# Fitting a minibinder to a Solidesulfovibrio NadR/Ttd14 AAA domain

The site on this NadR/Ttd14 AAA domain-containing protein from Solidesulfovibrio posed a mixed chemical problem: a binder had to cover hydrophobic strand residues and aromatic loop side chains while accommodating the charges and backbone groups around them. Every structure described here, and every gain, loss or lack of effect, came from computation rather than measurement.

Target sequence: MTADELQEAIWRVDGIRVVIFTDAVTPLPFNEAWSDAFPGDRTVAEYRQARLRQLTDAGIGYAILDGTFEAPSNRIVLQALRASYKQNGAFG

Starting 93-residue binder: MSILERLYEELEEAEEAMEESDDTEENKFYARASIERLMRAVRNRDASKIDLYYKIVANFLKRIISSSGSEELEEKWQRVEALYDEWLRLRRQ

Co-folded model of the target and the binder:
């Protein structure tokens, strides 16, 4: 799975825009057991730990973007982050 | 002229080449938004935001370079890379 494929898989499953800084041809792991979106009442910090830790453990840099192309606070909940995309028409 | 002023000018040229490339409006919108945020960070001399947005711009522009085959955009991006690398080197001194 390439970085581009992983970015789109994360968007499809979680509705969160993650930008991965590695080469697009580098194989990246993805947890196929993730069938549901991460809960909207959990924070960005919790999301990083629960689902993006594999990137950090592999030494792969990434950023999360909100609907204004800014890094969100780690303290906001995913419901607010997801709403930012619809409010600004970004990413889909 | 400072290294950051040169970087700002090369980013403007890379944005023009990106806009003229043969790619979707969606991909161009994402690249445009990221380049403009990088240019703002450069103008403000905000080193941490320069580092962040440089990586984001690289992601979107390399995608467009690959999908469009634009040699002009690739050349402009290489100039940006050289200036960013020079800026990093000067910071470490």
């Amino acid at each position: 799975m390439t970085a581009d494929e992983l970015q789109e898989a994360i968007w499809r499953v979680d509705g969160i825009r993650v930008v991965i800084f590695t080469d697009a041809v580098t194989p990246l792991p993805f947890n196929e057991a993730w069938s549901d979106a991460f809960p909207g009442d959990r924070t960005v910090a919790e999301y990083r730990q629960a689902r993006l830790r594999q990137l950090t453990d592999a030494g792969i840099g990434y950023a999360i973007l909100d609907g204004t192309f800014e890094a969100p606070s780690n303290r906001i909940v995913l419901q607010a982050l997801r709403a930012s995309y619809k409010q600004n028409g970004a990413f889909g | 002229m400072s290294i950051l002023e040169r970087l700002y000018e090369e980013l403007e040229e890379a944005e023009e080449a990106m806009e003229e490339s043969d790619d979707t409006e969606e991909n161009k919108f994402y690249a445009r938004a990221s380049i403009e945020r990088l240019m703002r960070a450069v103008r403000n001399r905000d080193a941490s935001k320069i580092d962040l947005y440089y990586k984001i711009v690289a992601n979107f522009l390399k995608r467009i370079i690959s999908s469009s085959g634009s040699e002009e955009l690739e050349e402009k991006w290489q100039r940006v890379e050289a200036l960013y690398d020079e800026w990093l080197r000067l910071r470490r001194q």

At the outset, binder helix 2 lay against target Phe69, while helix 3 covered target Val19, Phe21 and Leu65. All changes were in the binder, and each mutant was compared with the template, the best design up to that point.

## 1. Tyr30Asp/Ala33Gly

Tyr30 and Ala33, in helix 2, both packed against target Phe69. Changing them together was predicted to stabilize the complex, and the mutant became the template. Asp30 contacted target Phe91 and hydrogen-bonded to its backbone, Gly33 only grazed Phe69, and binder Phe29 reached target Gly89 and Ala90. Smaller side chains may have let these loops settle closer.

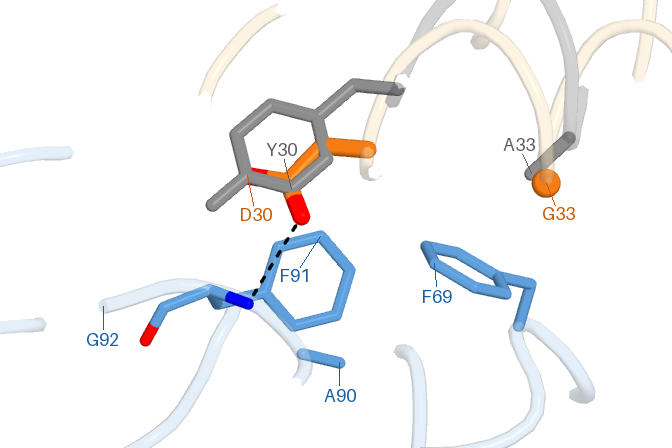
Tyr30Asp/Ala33Gly near target Phe69 and Phe91, with old side chains gray, new ones orange and target residues blue. Dashes in these pictures mark polar contacts in a single prediction; the text counts only contacts that most of the models share.

## 2. Glu26Arg

Glu26, in helix 2, barely reached target Gly92. Arginine here was predicted to stabilize the complex and was kept. It formed a salt bridge with target Glu8, which apparently outweighed the nearby positive charge of target Arg17.

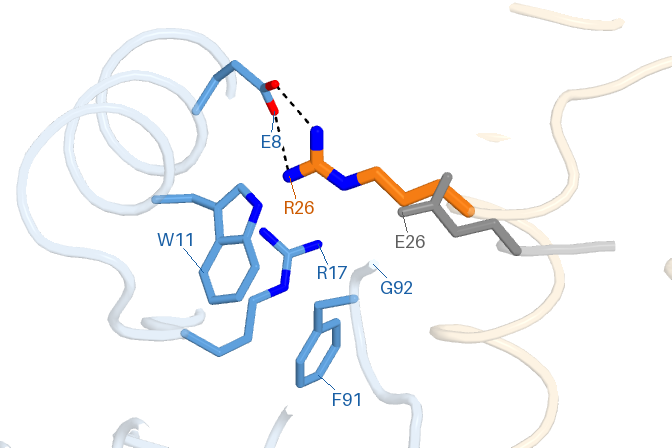
Glu26Arg with target Glu8, Trp11 and Arg17.

## 3. Phe29Tyr/Ile56Glu

Phe29 rested on target Phe69, Gly89 and Ala90, and Ile56, in helix 3, on target Val19, Phe21 and Leu65. The prediction was a strongly destabilized complex, so the template stood. No reliable binding mode emerged. Burying a carboxylate in a hydrophobic patch was the likelier problem, though the added hydroxyl could have contributed.

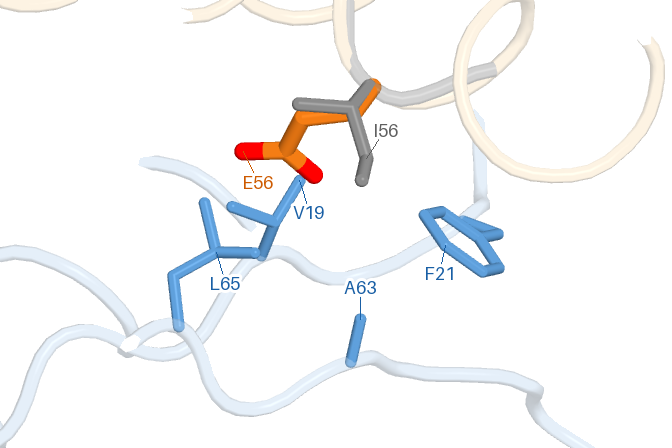
Ile56Glu, laid onto the template's pose, with target Val19, Phe21 and Leu65.

## 4. Ser21Thr/Phe60Tyr

Binder Ser21, in a loop, had no consistent target contact; Phe60, in helix 3, packed against target Val19 and Leu65. This pair was predicted to stabilize the complex greatly and was carried forward. Thr21 stayed off the interface and Tyr60 kept Val19. Binder Arg26 and Phe29 gained target Phe91, while Asp30 moved from Phe91 to Phe69. Tyrosine seemed the more plausible contributor, but neither change was isolated.

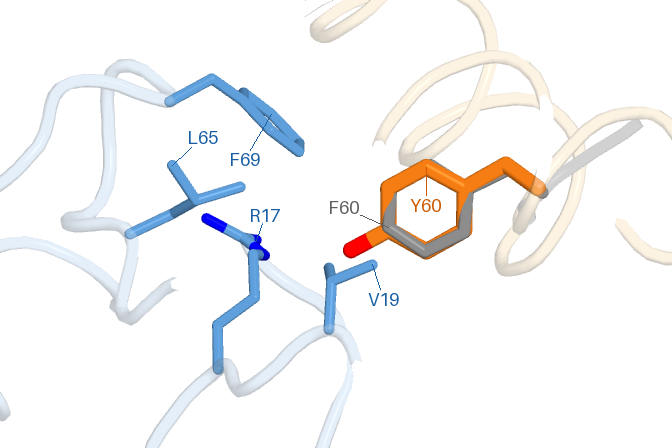
Phe60Tyr with target Val19, Leu65 and Phe69.

## 5. Glu25Gln/Ser34Phe

In helix 2, Glu25 brushed target Phe91 and Ser34 brushed target Phe69. The mutant was predicted to destabilize the complex severely and was dropped. Gln25 made no lasting contact. Phe34 packed against target Leu65, Phe69 and Phe91, but binder Arg26 lost target Glu8 and Trp11, suggesting that the new ring disturbed the existing fit.

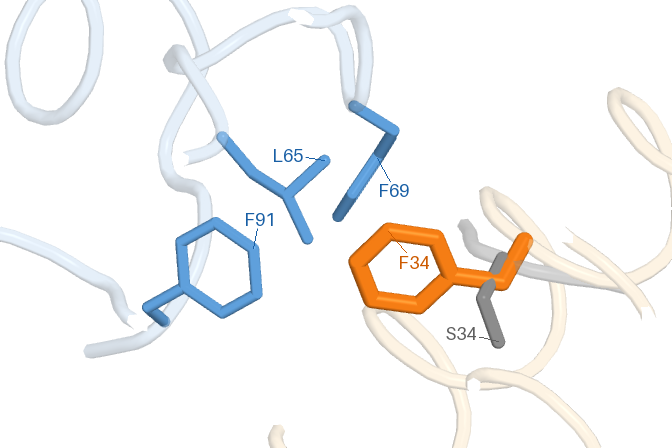
Ser34Phe with target Leu65, Phe69 and Phe91.

## 6. Glu25Gln/Arg37Glu

Glu25 lay just within reach of target Phe91. Arg37, in helix 2, packed along target Thr68, Phe69 and Glu70, hydrogen-bonding to the Thr68 backbone and pairing with Glu70. These changes were predicted to destabilize the complex and were not kept. Gln25 packed on Phe91, but Glu37 sat near Glu70, and binder Arg40 lost its own salt bridge to that residue. Charge repulsion was the probable cause.

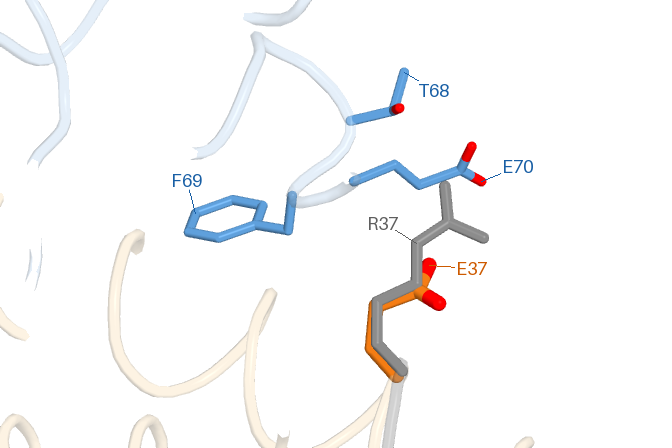
Arg37Glu with target Thr68, Phe69 and Glu70.

## 7. Asp30Asn/Arg37Ala

Asp30 touched target Phe69 and paired with target Arg17, while Arg37 held target Thr68 through Glu70. Predicted stability was essentially unchanged, and the template remained. Asn30 traded its salt bridge for a hydrogen bond to the target Gly92 backbone, and Ala37 kept only Phe69. Binder Arg40 took over the Thr68 bond, and binder Tyr53 switched its backbone partner from Phe69 to Ala71, perhaps compensating for the missing arginine.

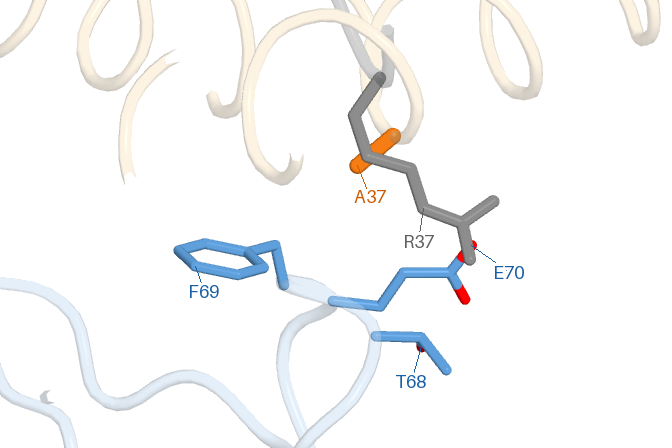
Arg37Ala beside target Thr68, Phe69 and Glu70.

## 8. Phe29Tyr/Asp30Glu/Ser34Tyr/Leu52Gln

Phe29, Asp30 and Ser34 surrounded target Phe69, with Phe29 also on target Gly89 through Phe91 and Asp30 on target Arg17. Leu52, in helix 3, covered target Phe21. Large destabilization was predicted, and the mutant was discarded. It had no dependable pose. Crowding around Phe69 or lost hydrophobic cover on Phe21 could each have been responsible.

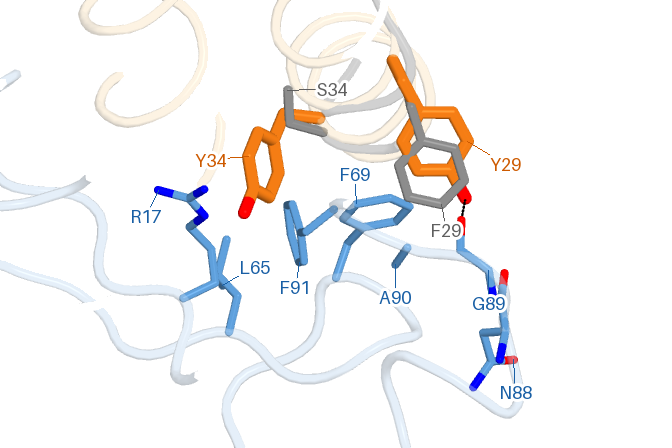
Phe29Tyr and Ser34Tyr with target Leu65, Phe69 and Phe91.

## 9. Arg37Leu

Arg37 still supplied both packing and polar bonds to target Thr68 through Glu70. Leucine was predicted to destabilize the complex sharply, leaving the template in place. Leu37 touched only Phe69, and binder Arg40 lost target Glu70. Since alanine had been tolerated in mutant 7, the branched side chain may have obstructed compensation by Arg40.

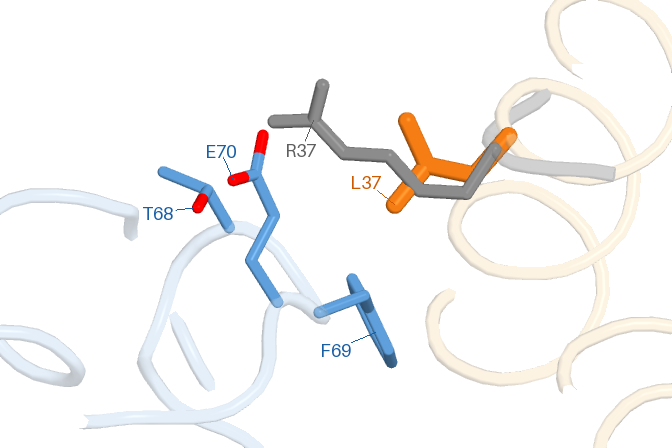
Arg37Leu with target Thr68, Phe69 and Glu70.

## 10. Phe29His/Arg37Ala/Ile56Val/Arg63Asn

Phe29 packed on target Phe69 and Gly89 through Phe91, Arg37 on target Thr68 through Glu70, and Ile56 on target Val19, Phe21 and Leu65. Binder Arg63, in helix 3, paired with target Asp4 and Glu8. Together the changes were predicted to stabilize the complex, giving a new template.

His29 contacted Phe69, Phe91 and Gly92, Ala37 kept Phe69, and Val56 kept Phe21 and Leu65. Asn63 only grazed the target, and binder Asp30 lost target Arg17. Binder Arg40 and Tyr53 rearranged as in mutant 7. A closer fit may have offset the lost salt bridges, but no single change could be credited.

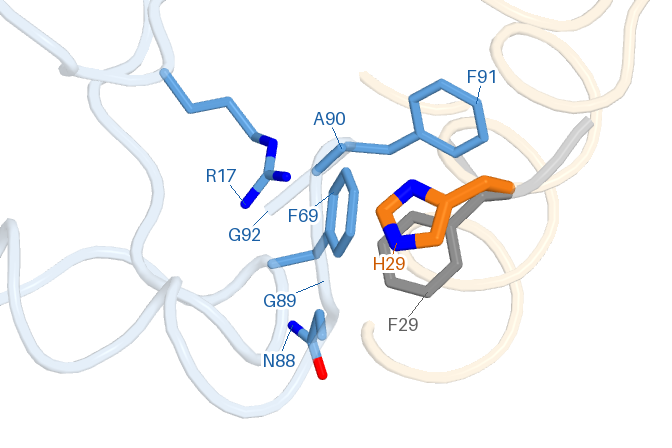
Phe29His with target Phe69, Phe91 and Gly92.

## 11. Ala37Met/Lys55Arg/Tyr60Phe/Asn63Ser

Ala37 touched target Phe69. In helix 3, Lys55 packed on target Phe21, Tyr60 on target Val19 and Phe69, and Asn63 skimmed target Asp4 and Ala24. This combination was predicted to destabilize the complex heavily and was set aside. The binder shifted, putting Met37 and Phe60 on Phe21 and Arg55 on Phe69; Ser63 lost contact, and binder Arg26 left target Glu8. Methionine may have fitted the original position poorly, though any of the changes could have contributed.

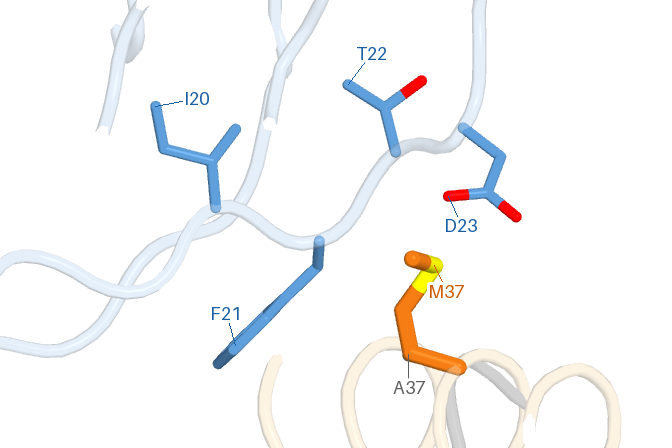
Ala37Met, with the old binder laid onto the new pose, near target Phe21 and Thr22.

## 12. Ala37Gly

The Ala37 methyl group rested on target Phe69. Its removal was predicted to destabilize the complex greatly, so alanine stayed. No convincing pose was found. Glycine probably cost both that packing and some helical stability.

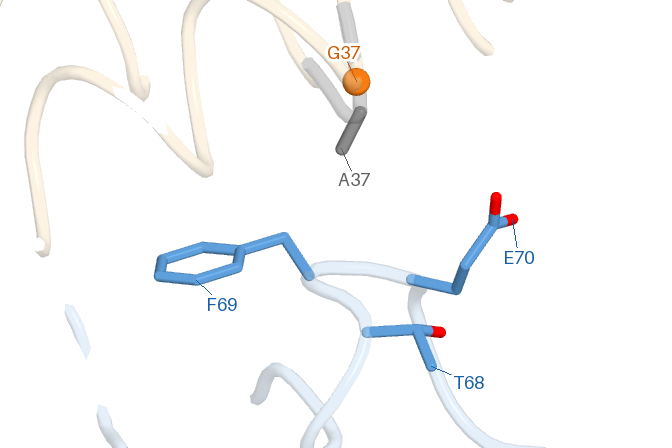
Ala37Gly near target Thr68, Phe69 and Glu70.

## 13. Gly33Ile

Gly33 lay in glancing contact with target Thr68 and Phe69. With isoleucine, the complex was predicted to be far less stable, and glycine was retained. The binder could not be placed reliably, probably because a branched side chain lacked room so near the loop.

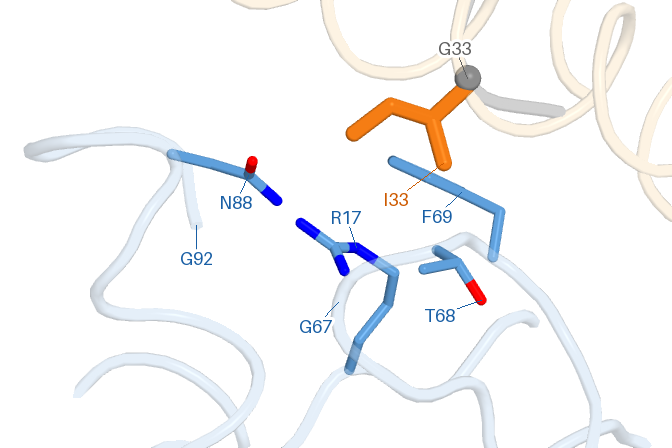
Gly33Ile, laid onto the template's pose, with target Thr68, Phe69 and Asn88.

## 14. Asp30Asn/Ala37Leu

Asp30 and Ala37 both packed against target Phe69. Replacing them was predicted to destabilize the complex markedly, and the template stood. No trustworthy pose remained. Leucine was the stronger suspect, having done badly alone in mutant 9, whereas Asn30 had been tolerated alongside alanine.

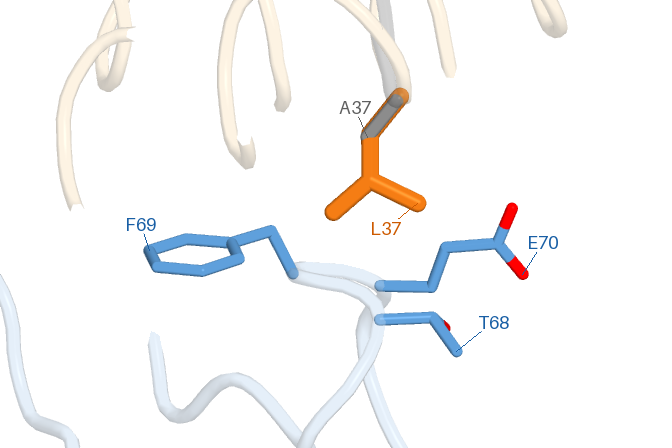
Ala37Leu, laid onto the template's pose, with target Thr68, Phe69 and Glu70.

## 15. Arg40Met/Tyr60Phe

Arg40, in helix 2, bonded to the target Thr68 backbone and Glu70, while Tyr60 packed on target Val19 and Phe69. A large predicted destabilization ruled this mutant out. Its binding mode was unresolved. Methionine could make neither of arginine's polar bonds, but the missing tyrosine hydroxyl may also have mattered.

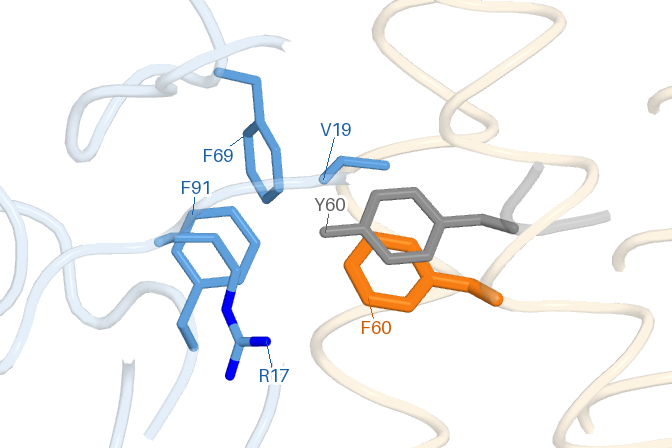
Tyr60Phe with target Arg17, Val19 and Phe69.

## 16. Gly33Lys/Tyr53Arg

Gly33 skirted target Thr68 and Phe69. Tyr53, in helix 3, packed on target Glu70 and hydrogen-bonded to the target Ala71 backbone. The pair was predicted to destabilize the complex strongly and went no further. Arg53 formed a salt bridge with Glu70 but lacked the backbone bond, and Lys33 packed on Phe69 while binder His29 lost it. The new contacts apparently could not replace the old fit.

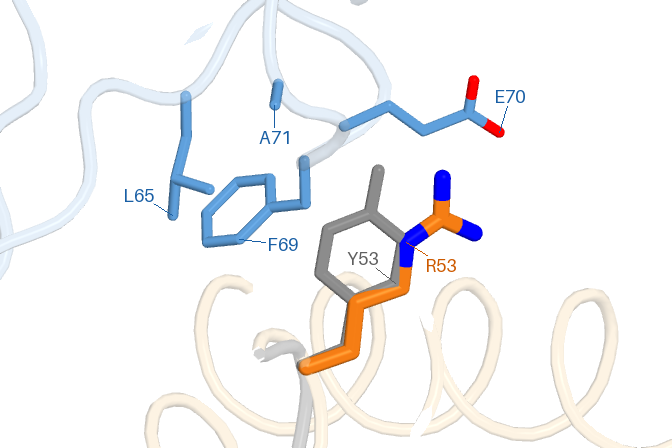
Tyr53Arg with target Phe69, Glu70 and Ala71.

## 17. Tyr53Phe

Tyr53 lay against target Glu70 and bonded to the target Ala71 backbone. Deleting its hydroxyl was predicted to destabilize the complex severely, so tyrosine stayed. The model gave no credible pose, suggesting that the hydrogen bond helped position the binder.

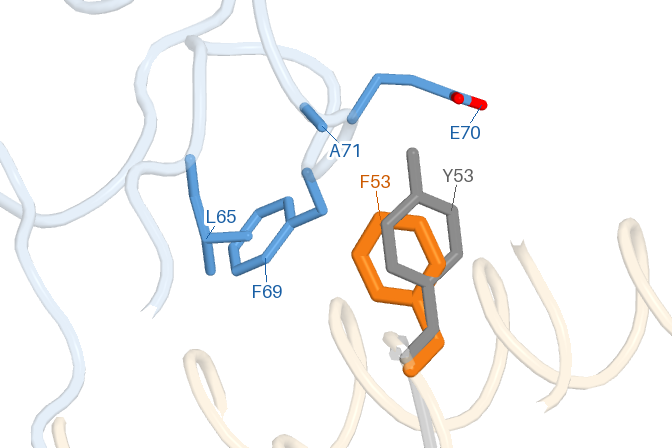
Tyr53Phe near target Phe69, Glu70 and Ala71.

## What the predictions favored

Mutant 10 was the best design overall, with a confidently modelled interface and far greater predicted stability than the starting complex. It carried Ser21Thr/Glu26Arg/Phe29His/Tyr30Asp/Ala33Gly/Arg37Ala/Ile56Val/Phe60Tyr/Arg63Asn.

Final sequence: MSILERLYEELEEAEEAMEETDDTERNKHDARGSIEALMRAVRNRDASKIDLYYKVVANYLKNIISSSGSEELEEKWQRVEALYDEWLRLRRQ

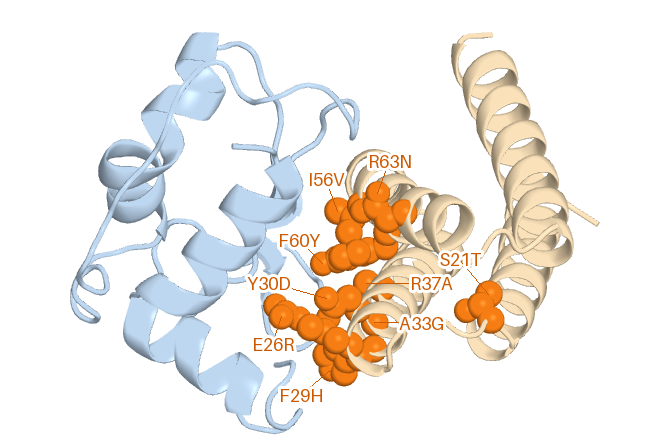
The final complex, with the target pale blue, the binder pale orange and side chains differing from the start as orange spheres.

Around target Phe69 and Phe91, the predictions favored a low profile on helix 2: histidine or phenylalanine at binder position 29, aspartate at 30, glycine at 33, serine at 34 and alanine at 37. Along helix 3, they favored Leu52, Val56, Tyr60 and the aliphatic stem of Lys55 over the patch formed by target Val19, Phe21 and Leu65. The polar anchors were binder Arg26 to target Glu8, Arg40 to target Thr68 and Glu70, Tyr53 to the target Ala71 backbone, and Asn59 to the target Ile20 backbone.

The clearest predicted penalties came from isoleucine at 33, leucine or glycine at 37, and loss of the Tyr53 hydroxyl. Combined changes also argued, less directly, against aromatic bulk at 34, tyrosine at 29, acids at 37 or 56, and removal of Arg40.